# Editing a nanobody against a ChrR-like cupin protein

The target, a ChrR-like cupin domain-containing protein from Pseudomonadota: MFKTALKAISAAALIALSTAAFAGGDEDHMTQLKDIEWTQFGNTPLHLSVLWGDRETGPYGMYLKIPGGFHVVEHGHTNTYYAVTIQGQWEHTRAGKKEVLPVGSFVMQPGEEFHDDACVGPKDCILLVVQNGKGDVLLPQ

The starting nanobody: QVQLQESGGGLVQAGGSLRLSCAASGSIISSGQVTWYRQAPGKQREWVATMTINGGLLYASSVEGRFTLSRDNAKNTVYLQMNSLKPEDTAVYYCNLFWGGGEYWGQGTQVTVSS

Structure prediction before any mutation:
């Protein structure tokens, strides 16, 4: 009698915890760009909004905002990112090649490769950024 | 070769003011991005304020309303006016210049705010 009740309680608790933990993100599956709530990205003038997942623990998607005219110093990431220009003129420099990337442009930036970014012109740049792992920033020595 | 010189640091009472200067060799300040960073002992370097290549002014939330960037092109100098200083503003302040595809750092100037 004791063994059957304990097993049922444990299974139900695990299932309920799993479903409850996921529910927090589902209400925001559709958001207009004007309604994005921006959070400052660390100690930088950049802002971000995580659209899905959790940057600190695993795969995620976000909007990243770069102020118009701002140059992001040379940096890298542990994980490869995929990005699309949503707004503005994104300048991306990697492996000695500089590209200006208007709206609709796509980049696959390999992990651990140092690169530069800038937002060209007065309008802020907005990127959709997706990583298949957690986010970080690596600085050259 | 580009060289940066910070100056204007020192000891000041809380609520006081200082003006930091970042002077560049050559006439390049007006065509570069100038950023102030600061680093307190045992902490990571933190962003304070940026004057973008387009002349836009960006401030960290901890200093907005208290610190003001300005530029004197004739002196090839960017200023950081620091008002209403707090003990938490105590740090070494570094000037960074991004110009011509290169990045340059000054050696830093100490700011100490006593209670």
């Amino acid at each position: 009698m004791f063994k059957t009740a304990l097993k049922a309680i444990s299974a139900a608790a695990l299932i309920a915890l799993s479903t409850a933990a996921f529910a927090g993100g589902d209400e925001d599956h559709m958001t207009q760009l004007k309604d994005i709530e921006w959070t400052q990205f660390g100690n930088t003038p950049l802002h971000l909004s995580v659209l899905w997942g959790d940057r600190e623990t695993g795969p995620y998607g976000m909007y990243l905002k770069i102020p118009g005219g701002f140059h992001v110093v040379e940096h890298g990431h542990t994980n490869t990112y995929y990005a699309v220009t949503i707004q503005g003129q994104w300048e991306h420099t990697r492996a000695g090649k500089k590209e200006v990337l208007p709206v609709g442009s796509f980049v696959m930036q390999p992990g651990e490769e140092f690169h530069d970014d800038a937002c060209v012109g007065p309008k802020d740049c907005i990127l959709l950024v997706v990583q298949n792992g957690k986010g970080d920033v690596l600085l050259p020595q | 070769q580009v060289q940066l010189q910070e100056s204007g640091g020192g000891l000041v009472q809380a609520g006081g003011s200082l003006r930091l200067s970042c002077a560049a060799s050559g006439s390049i300040i007006s065509s570069g991005q100038v950023t102030w960073y600061r680093q307190a002992p045992g902490k990571q370097r933190e962003w304070v304020a940026t004057m973008t290549i387009n002349g836009g002014l960006l401030y960290a939330s901890s200093v907005e309303g208290r610190f003001t960037l300005s530029r004197d092109n004739a002196k090839n100098t960017v200023y950081l006016q620091m008002n209403s200083l707090k003990p938490e503003d105590t740090a070494v302040y570094y000037c960074n210049l991004f110009w011509g595809g290169g990045e340059y750092w000054g050696q830093g100037t100490q700011v100490t705010v006593s209670s």

The site centers on a target strand carrying Gly69, Phe70 and His71, with proline-containing loops nearby. The nanobody meets it with all three CDRs, while its framework Trp47 rests against target Asn43, Thr44 and Pro45. Numbering is sequential along each chain, not by an antibody scheme.

None of these nanobodies has been made or assayed, so all structures and outcomes are computed.

## Arginine in place of Gly56

The binder's Gly56, in CDR2, has no consistent contact with the target. With arginine there, predicted affinity increases over the starting design.

Arg56 forms a salt bridge with target Asp124, which probably outweighs a lost contact between binder Leu58 and target Phe70. This mutant becomes the running best.

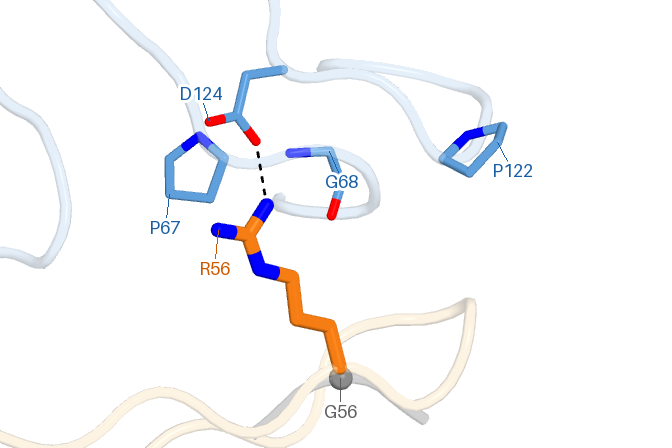
Arginine in place of Gly56 near target Pro67, Gly68, Pro122 and Asp124, with the old residue gray, the new one orange and the target blue. Only one of the repeated predictions is pictured each time, with dashes for its possible hydrogen bonds; only those that persist from model to model count as bonds in the text.

## Leucine in place of Arg56, glycine in place of Phe98, phenylalanine in place of Glu103

Arg56 pairs with target Asp124. In CDR3, Phe98 lies against target His71 and Glu103 grazes target Val73. Replacing all three is expected to reduce affinity greatly.

No reliable binding pose emerges. Losing both a salt bridge and an aromatic contact is a plausible cause, though the edits cannot be separated.

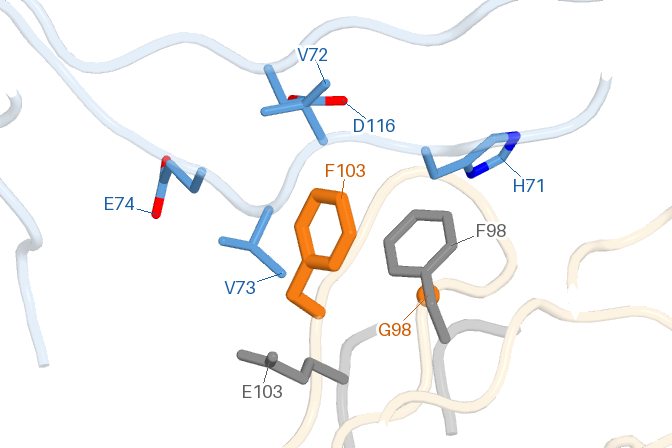
Phenylalanine in place of Glu103 and glycine in place of Phe98, near target His71, Val73 and Asp116.

## Glycine in place of Glu103

This mutant removes only the CDR3 side chain that brushes target Val73. Predicted binding is weaker.

The nanobody's placement becomes uncertain, which so light a contact does not explain. Glycine may loosen the loop.

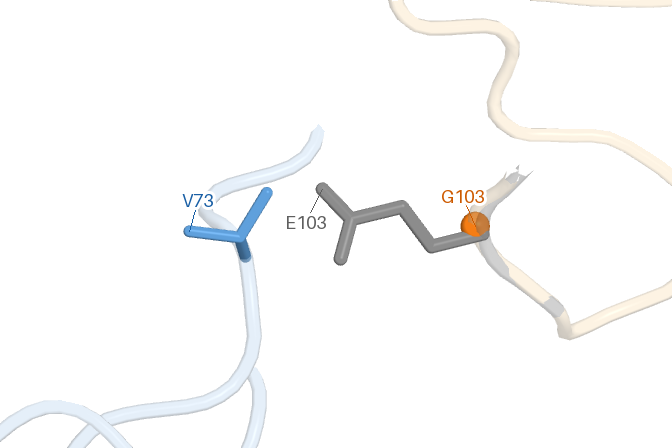
Glycine in place of Glu103, beside target Val73.

## Tyrosine in place of Phe98

Tyrosine adds a hydroxyl to the CDR3 ring that lies against target His71. The edit is computed to be favorable and joins Arg56 in the running best.

Tyr98 keeps the histidine contact while the pose shifts. The nanobody may seat better, but no new contact accounts for the gain at this stage.

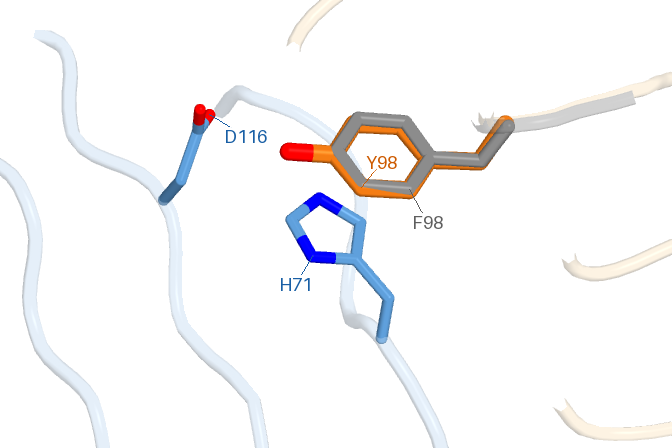
Tyrosine in place of Phe98, near target His71 and Asp116.

## Tyrosine in place of Gln33

Gln33, in CDR1, sits against target Phe70 and His71 and hydrogen bonds to the histidine's backbone. Tyrosine here is predicted to be severely damaging.

The mutant has no well-defined pose. A bulky, rigid ring probably cannot reproduce the amide's hydrogen bond in the same space.

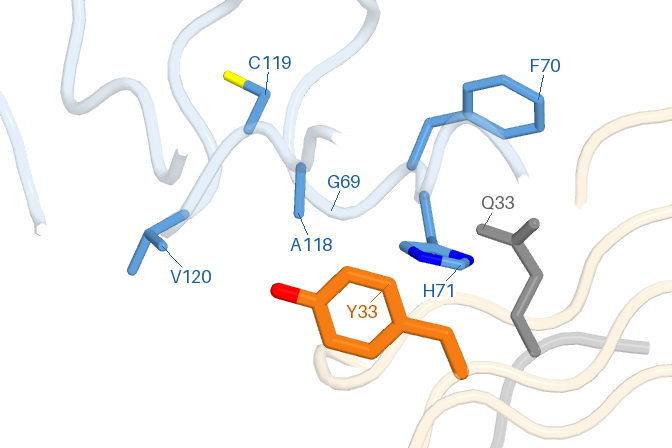
Tyrosine in place of Gln33, near target Phe70, His71, Ala118 and Val120.

## Glycine in place of Thr52

Thr52, in CDR2, nestles against target Gly69 and Phe70. On changing it to glycine, predicted affinity decreases.

The pose moves, and Gly52 only skims target Gly69. Threonine likely fills a space that glycine leaves empty.

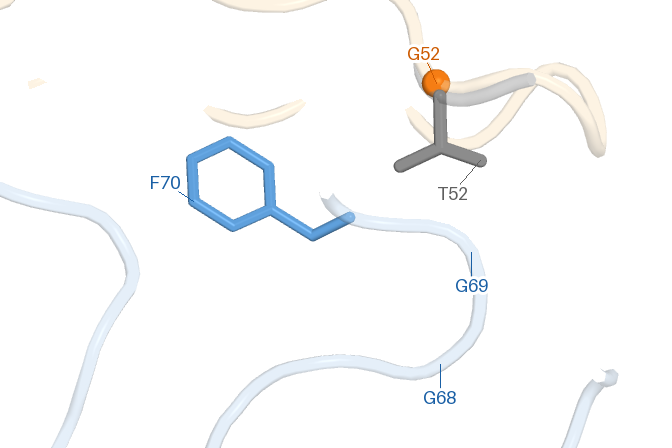
Glycine in place of Thr52, beside target Gly68, Gly69 and Phe70.

## Aspartate in place of Leu58, phenylalanine in place of Tyr98, histidine in place of Glu103

Leu58, in CDR2, covers target Pro45 and Pro67, while Tyr98 meets target His71 and Glu103 grazes target Val73. Together, the replacements are computed to be highly unfavorable.

No dependable complex is predicted. Burying a charge against two prolines could be costly, but the CDR3 edits may contribute too.

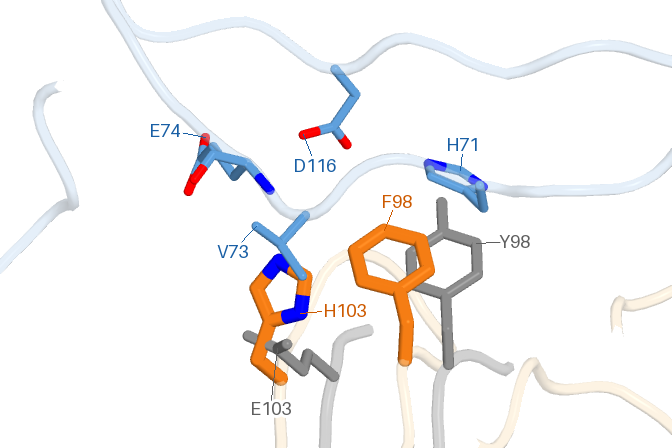
Histidine in place of Glu103 and phenylalanine in place of Tyr98, near target His71, Val73 and Glu74.

## Asparagine in place of Thr52

Asparagine puts an amide where threonine contacts target Gly69 and Phe70. Predicted binding is much weaker.

The binding geometry is left unresolved. Asparagine is more polar and lacks threonine's methyl group, so it may fit poorly against the aromatic ring.

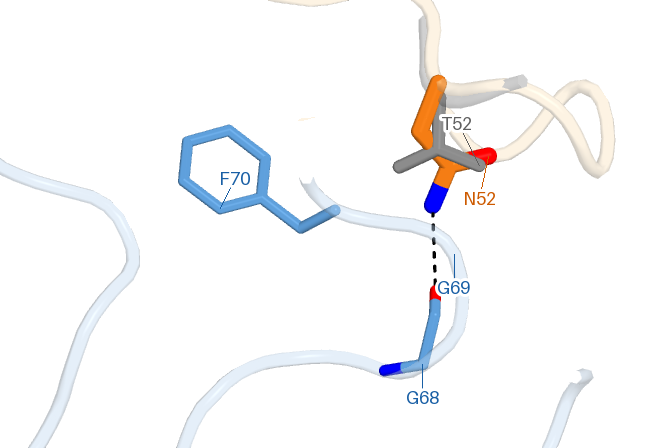
Asparagine in place of Thr52, with target Gly68, Gly69 and Phe70.

## Tyrosine in place of Arg56

An uncharged ring replaces the salt bridge partner of target Asp124. This is expected to reduce affinity.

In a shifted pose, Tyr56 lies against target Gly68, Gly69 and Pro122, and binder Leu58 regains target Phe70. The added packing apparently does not repay the lost charge pair.

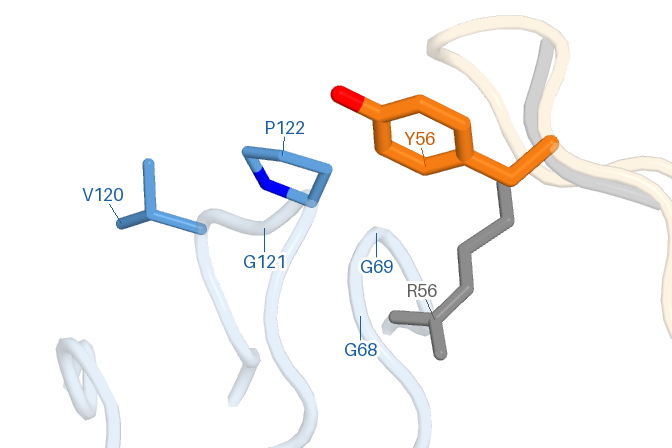
Tyrosine in place of Arg56 near target Gly68, Gly69 and Pro122, with the old binder overlaid on the new pose.

## Arginine in place of Thr52

This edit puts a long, charged side chain where threonine meets target Gly69 and Phe70. Predicted affinity decreases sharply.

The nanobody cannot be placed with confidence. Alongside glycine and asparagine, this suggests a snug space suited to threonine's compact, branched shape.

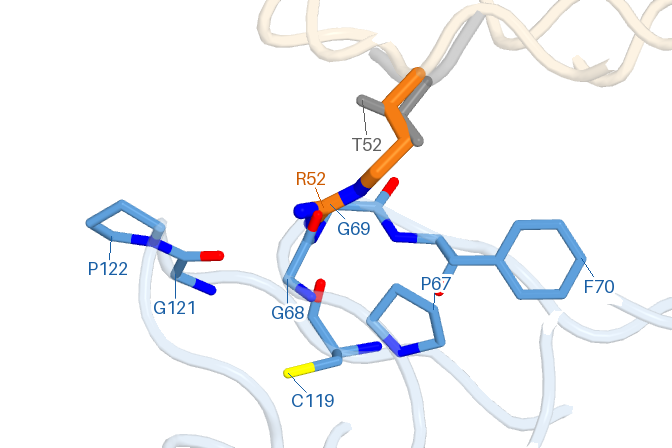
Arginine in place of Thr52, overlaid on the earlier pose near target Gly68, Gly69 and Phe70.

## Serine in place of Arg56, glutamate in place of Leu58, alanine in place of Tyr98

Arg56 pairs with target Asp124, Leu58 covers target Pro45 and Pro67, and Tyr98 contacts target His71. The combined edits are predicted to be very damaging.

No convincing pose remains, probably because three contact points change at once. Their individual costs are unknown.

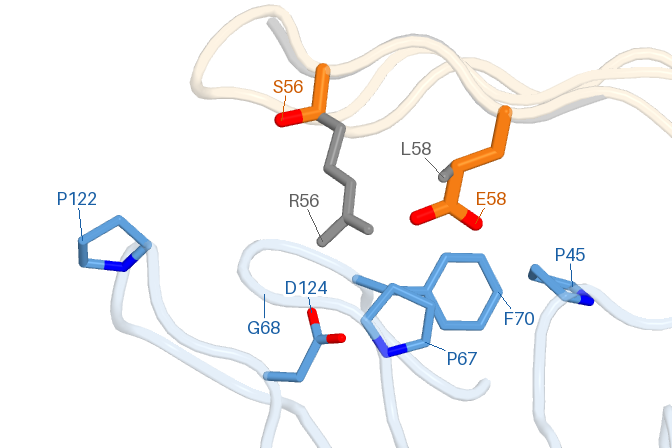
Serine in place of Arg56 and glutamate in place of Leu58, overlaid on the earlier pose near target Pro45, Pro67 and Asp124.

## Aspartate in place of Asn54, tryptophan in place of Tyr98, aspartate in place of Glu103

Asn54, in CDR2, hydrogen bonds to the backbone of target Gly121. Tyr98 rests on target His71, and Glu103 brushes target Val73. This mutant is computed to be unfavorable.

Trp98 both contacts and hydrogen bonds to target His71, while Asp103 lightly touches target His71, Val73 and Glu74. Asp54 only skims target Gly68, Gly69, Gly121 and Pro122. Its lost backbone bond may matter, though no edit is isolated.

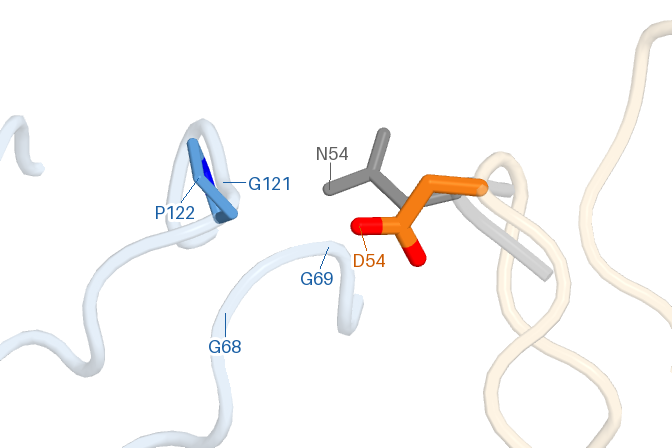
Aspartate in place of Asn54, near target Gly68, Gly69, Gly121 and Pro122.

## Histidine in place of Gln33

Histidine replaces the glutamine that contacts target Phe70 and His71 and bonds to the latter's backbone. The edit is expected to reduce affinity substantially.

As with tyrosine, the pose is unreliable. Both rings can hydrogen bond, so glutamine's reach and flexibility probably matter as well.

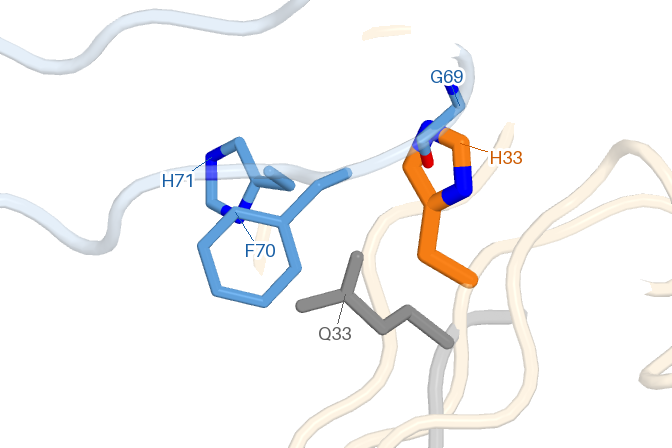
Histidine in place of Gln33, beside target Gly69, Phe70 and His71.

## Methionine in place of Val34, arginine in place of Ile53, isoleucine in place of Asn54

Val34, in CDR1, has no regular target contact. In CDR2, Ile53 grazes target Gly69 and Asn54 bonds to the backbone of target Gly121. With all three replaced, predicted binding is much stronger, and the mutant becomes the running best.

Arg53 forms a salt bridge with target Glu91, Ile54 settles against target Gly69 and Pro122, and Met34 gains no lasting contact. A second charge pair and nonpolar packing plausibly outweigh the lost hydrogen bond, but the credit belongs to the set.

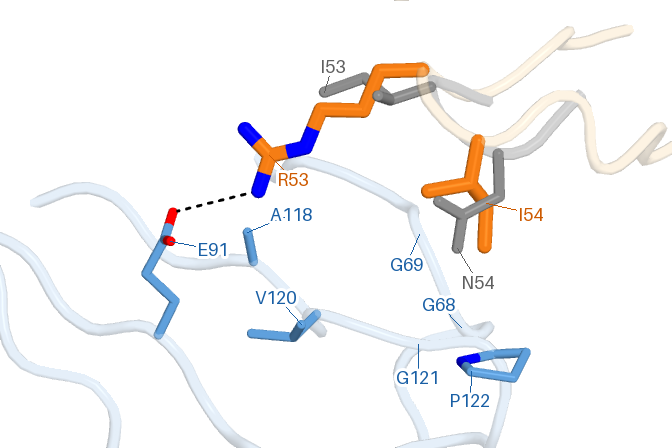
Isoleucine in place of Asn54 and arginine in place of Ile53, near target Gly69, Glu91 and Pro122.

## Threonine in place of Leu57

Leu57, in CDR2, makes no sustained contact with the target. Threonine is predicted to be tolerated, with affinity about unchanged.

Thr57 does not engage the target either, which likely explains the indifference. The running best keeps leucine.

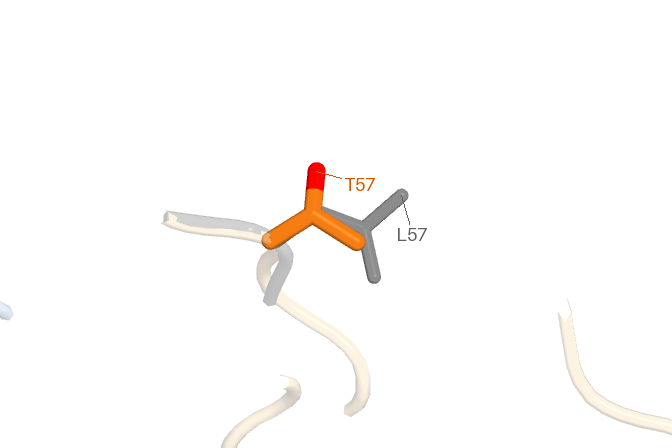
Threonine in place of Leu57, with no target residue close enough to show.

## Phenylalanine in place of Leu58

An aromatic ring replaces the leucine covering target Pro45 and Pro67. Predicted affinity decreases, so leucine stays.

Phe58 touches the same prolines, and binder Arg56 gains a hydrogen bond to the backbone of target Gly68. These contacts do not explain the loss.

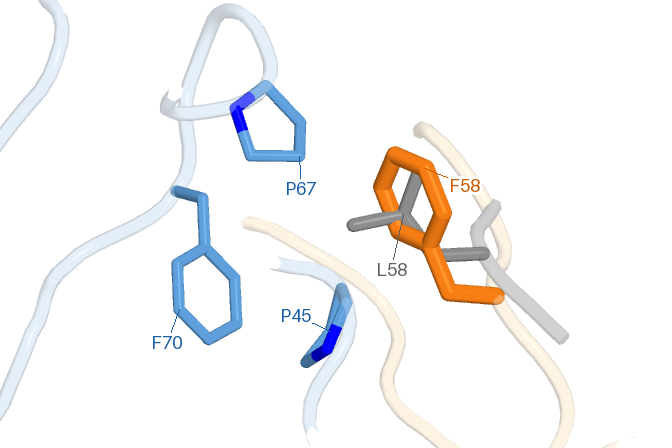
Phenylalanine in place of Leu58, near target Pro45, Pro67 and Phe70.

## The final design and what the target wants

The best design overall carries Met34, Arg53, Ile54, Arg56 and Tyr98, and its predicted binding is much stronger than the starting nanobody's.

Its sequence: QVQLQESGGGLVQAGGSLRLSCAASGSIISSGQMTWYRQAPGKQREWVATMTRIGRLLYASSVEGRFTLSRDNAKNTVYLQMNSLKPEDTAVYYCNLYWGGGEYWGQGTQVTVSS

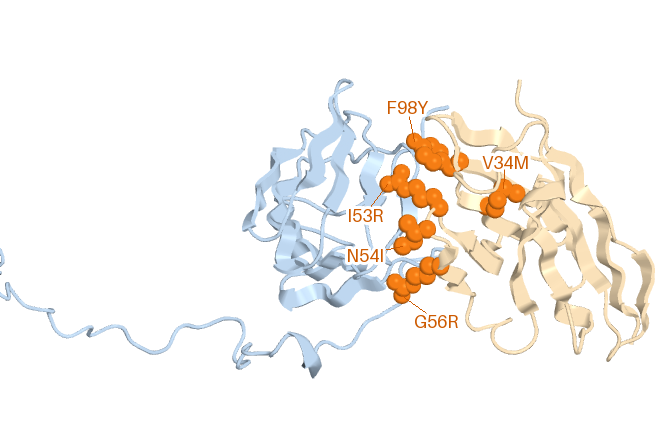
The final complex, with the target pale blue, the binder pale orange and side chains that differ from the start as orange spheres.

At the center, the predictions favor a close fit to target Gly69, Phe70 and His71. The binder supplies glutamine at 33 for the backbone hydrogen bond, compact threonines at 50 and 52, and tyrosine at 98, which in the confidently modelled final complex also hydrogen bonds to target His71.

Around that core, they favor binder arginines at 53 and 56, facing target Glu91 and Asp124, and nonpolar side chains on the target's prolines, supplied by Trp47, Ile54 and Leu58. The support for Arg53 and Ile54 comes jointly with Met34, and that for Trp47 and Thr50 from contacts alone.

In the binder, the predictions disfavor tyrosine or histidine at 33, glycine or longer side chains at 52, tyrosine at 56, phenylalanine at 58 and glycine at 103. Acidic residues at 54 and 58 also look unpromising, although they appear only alongside other edits.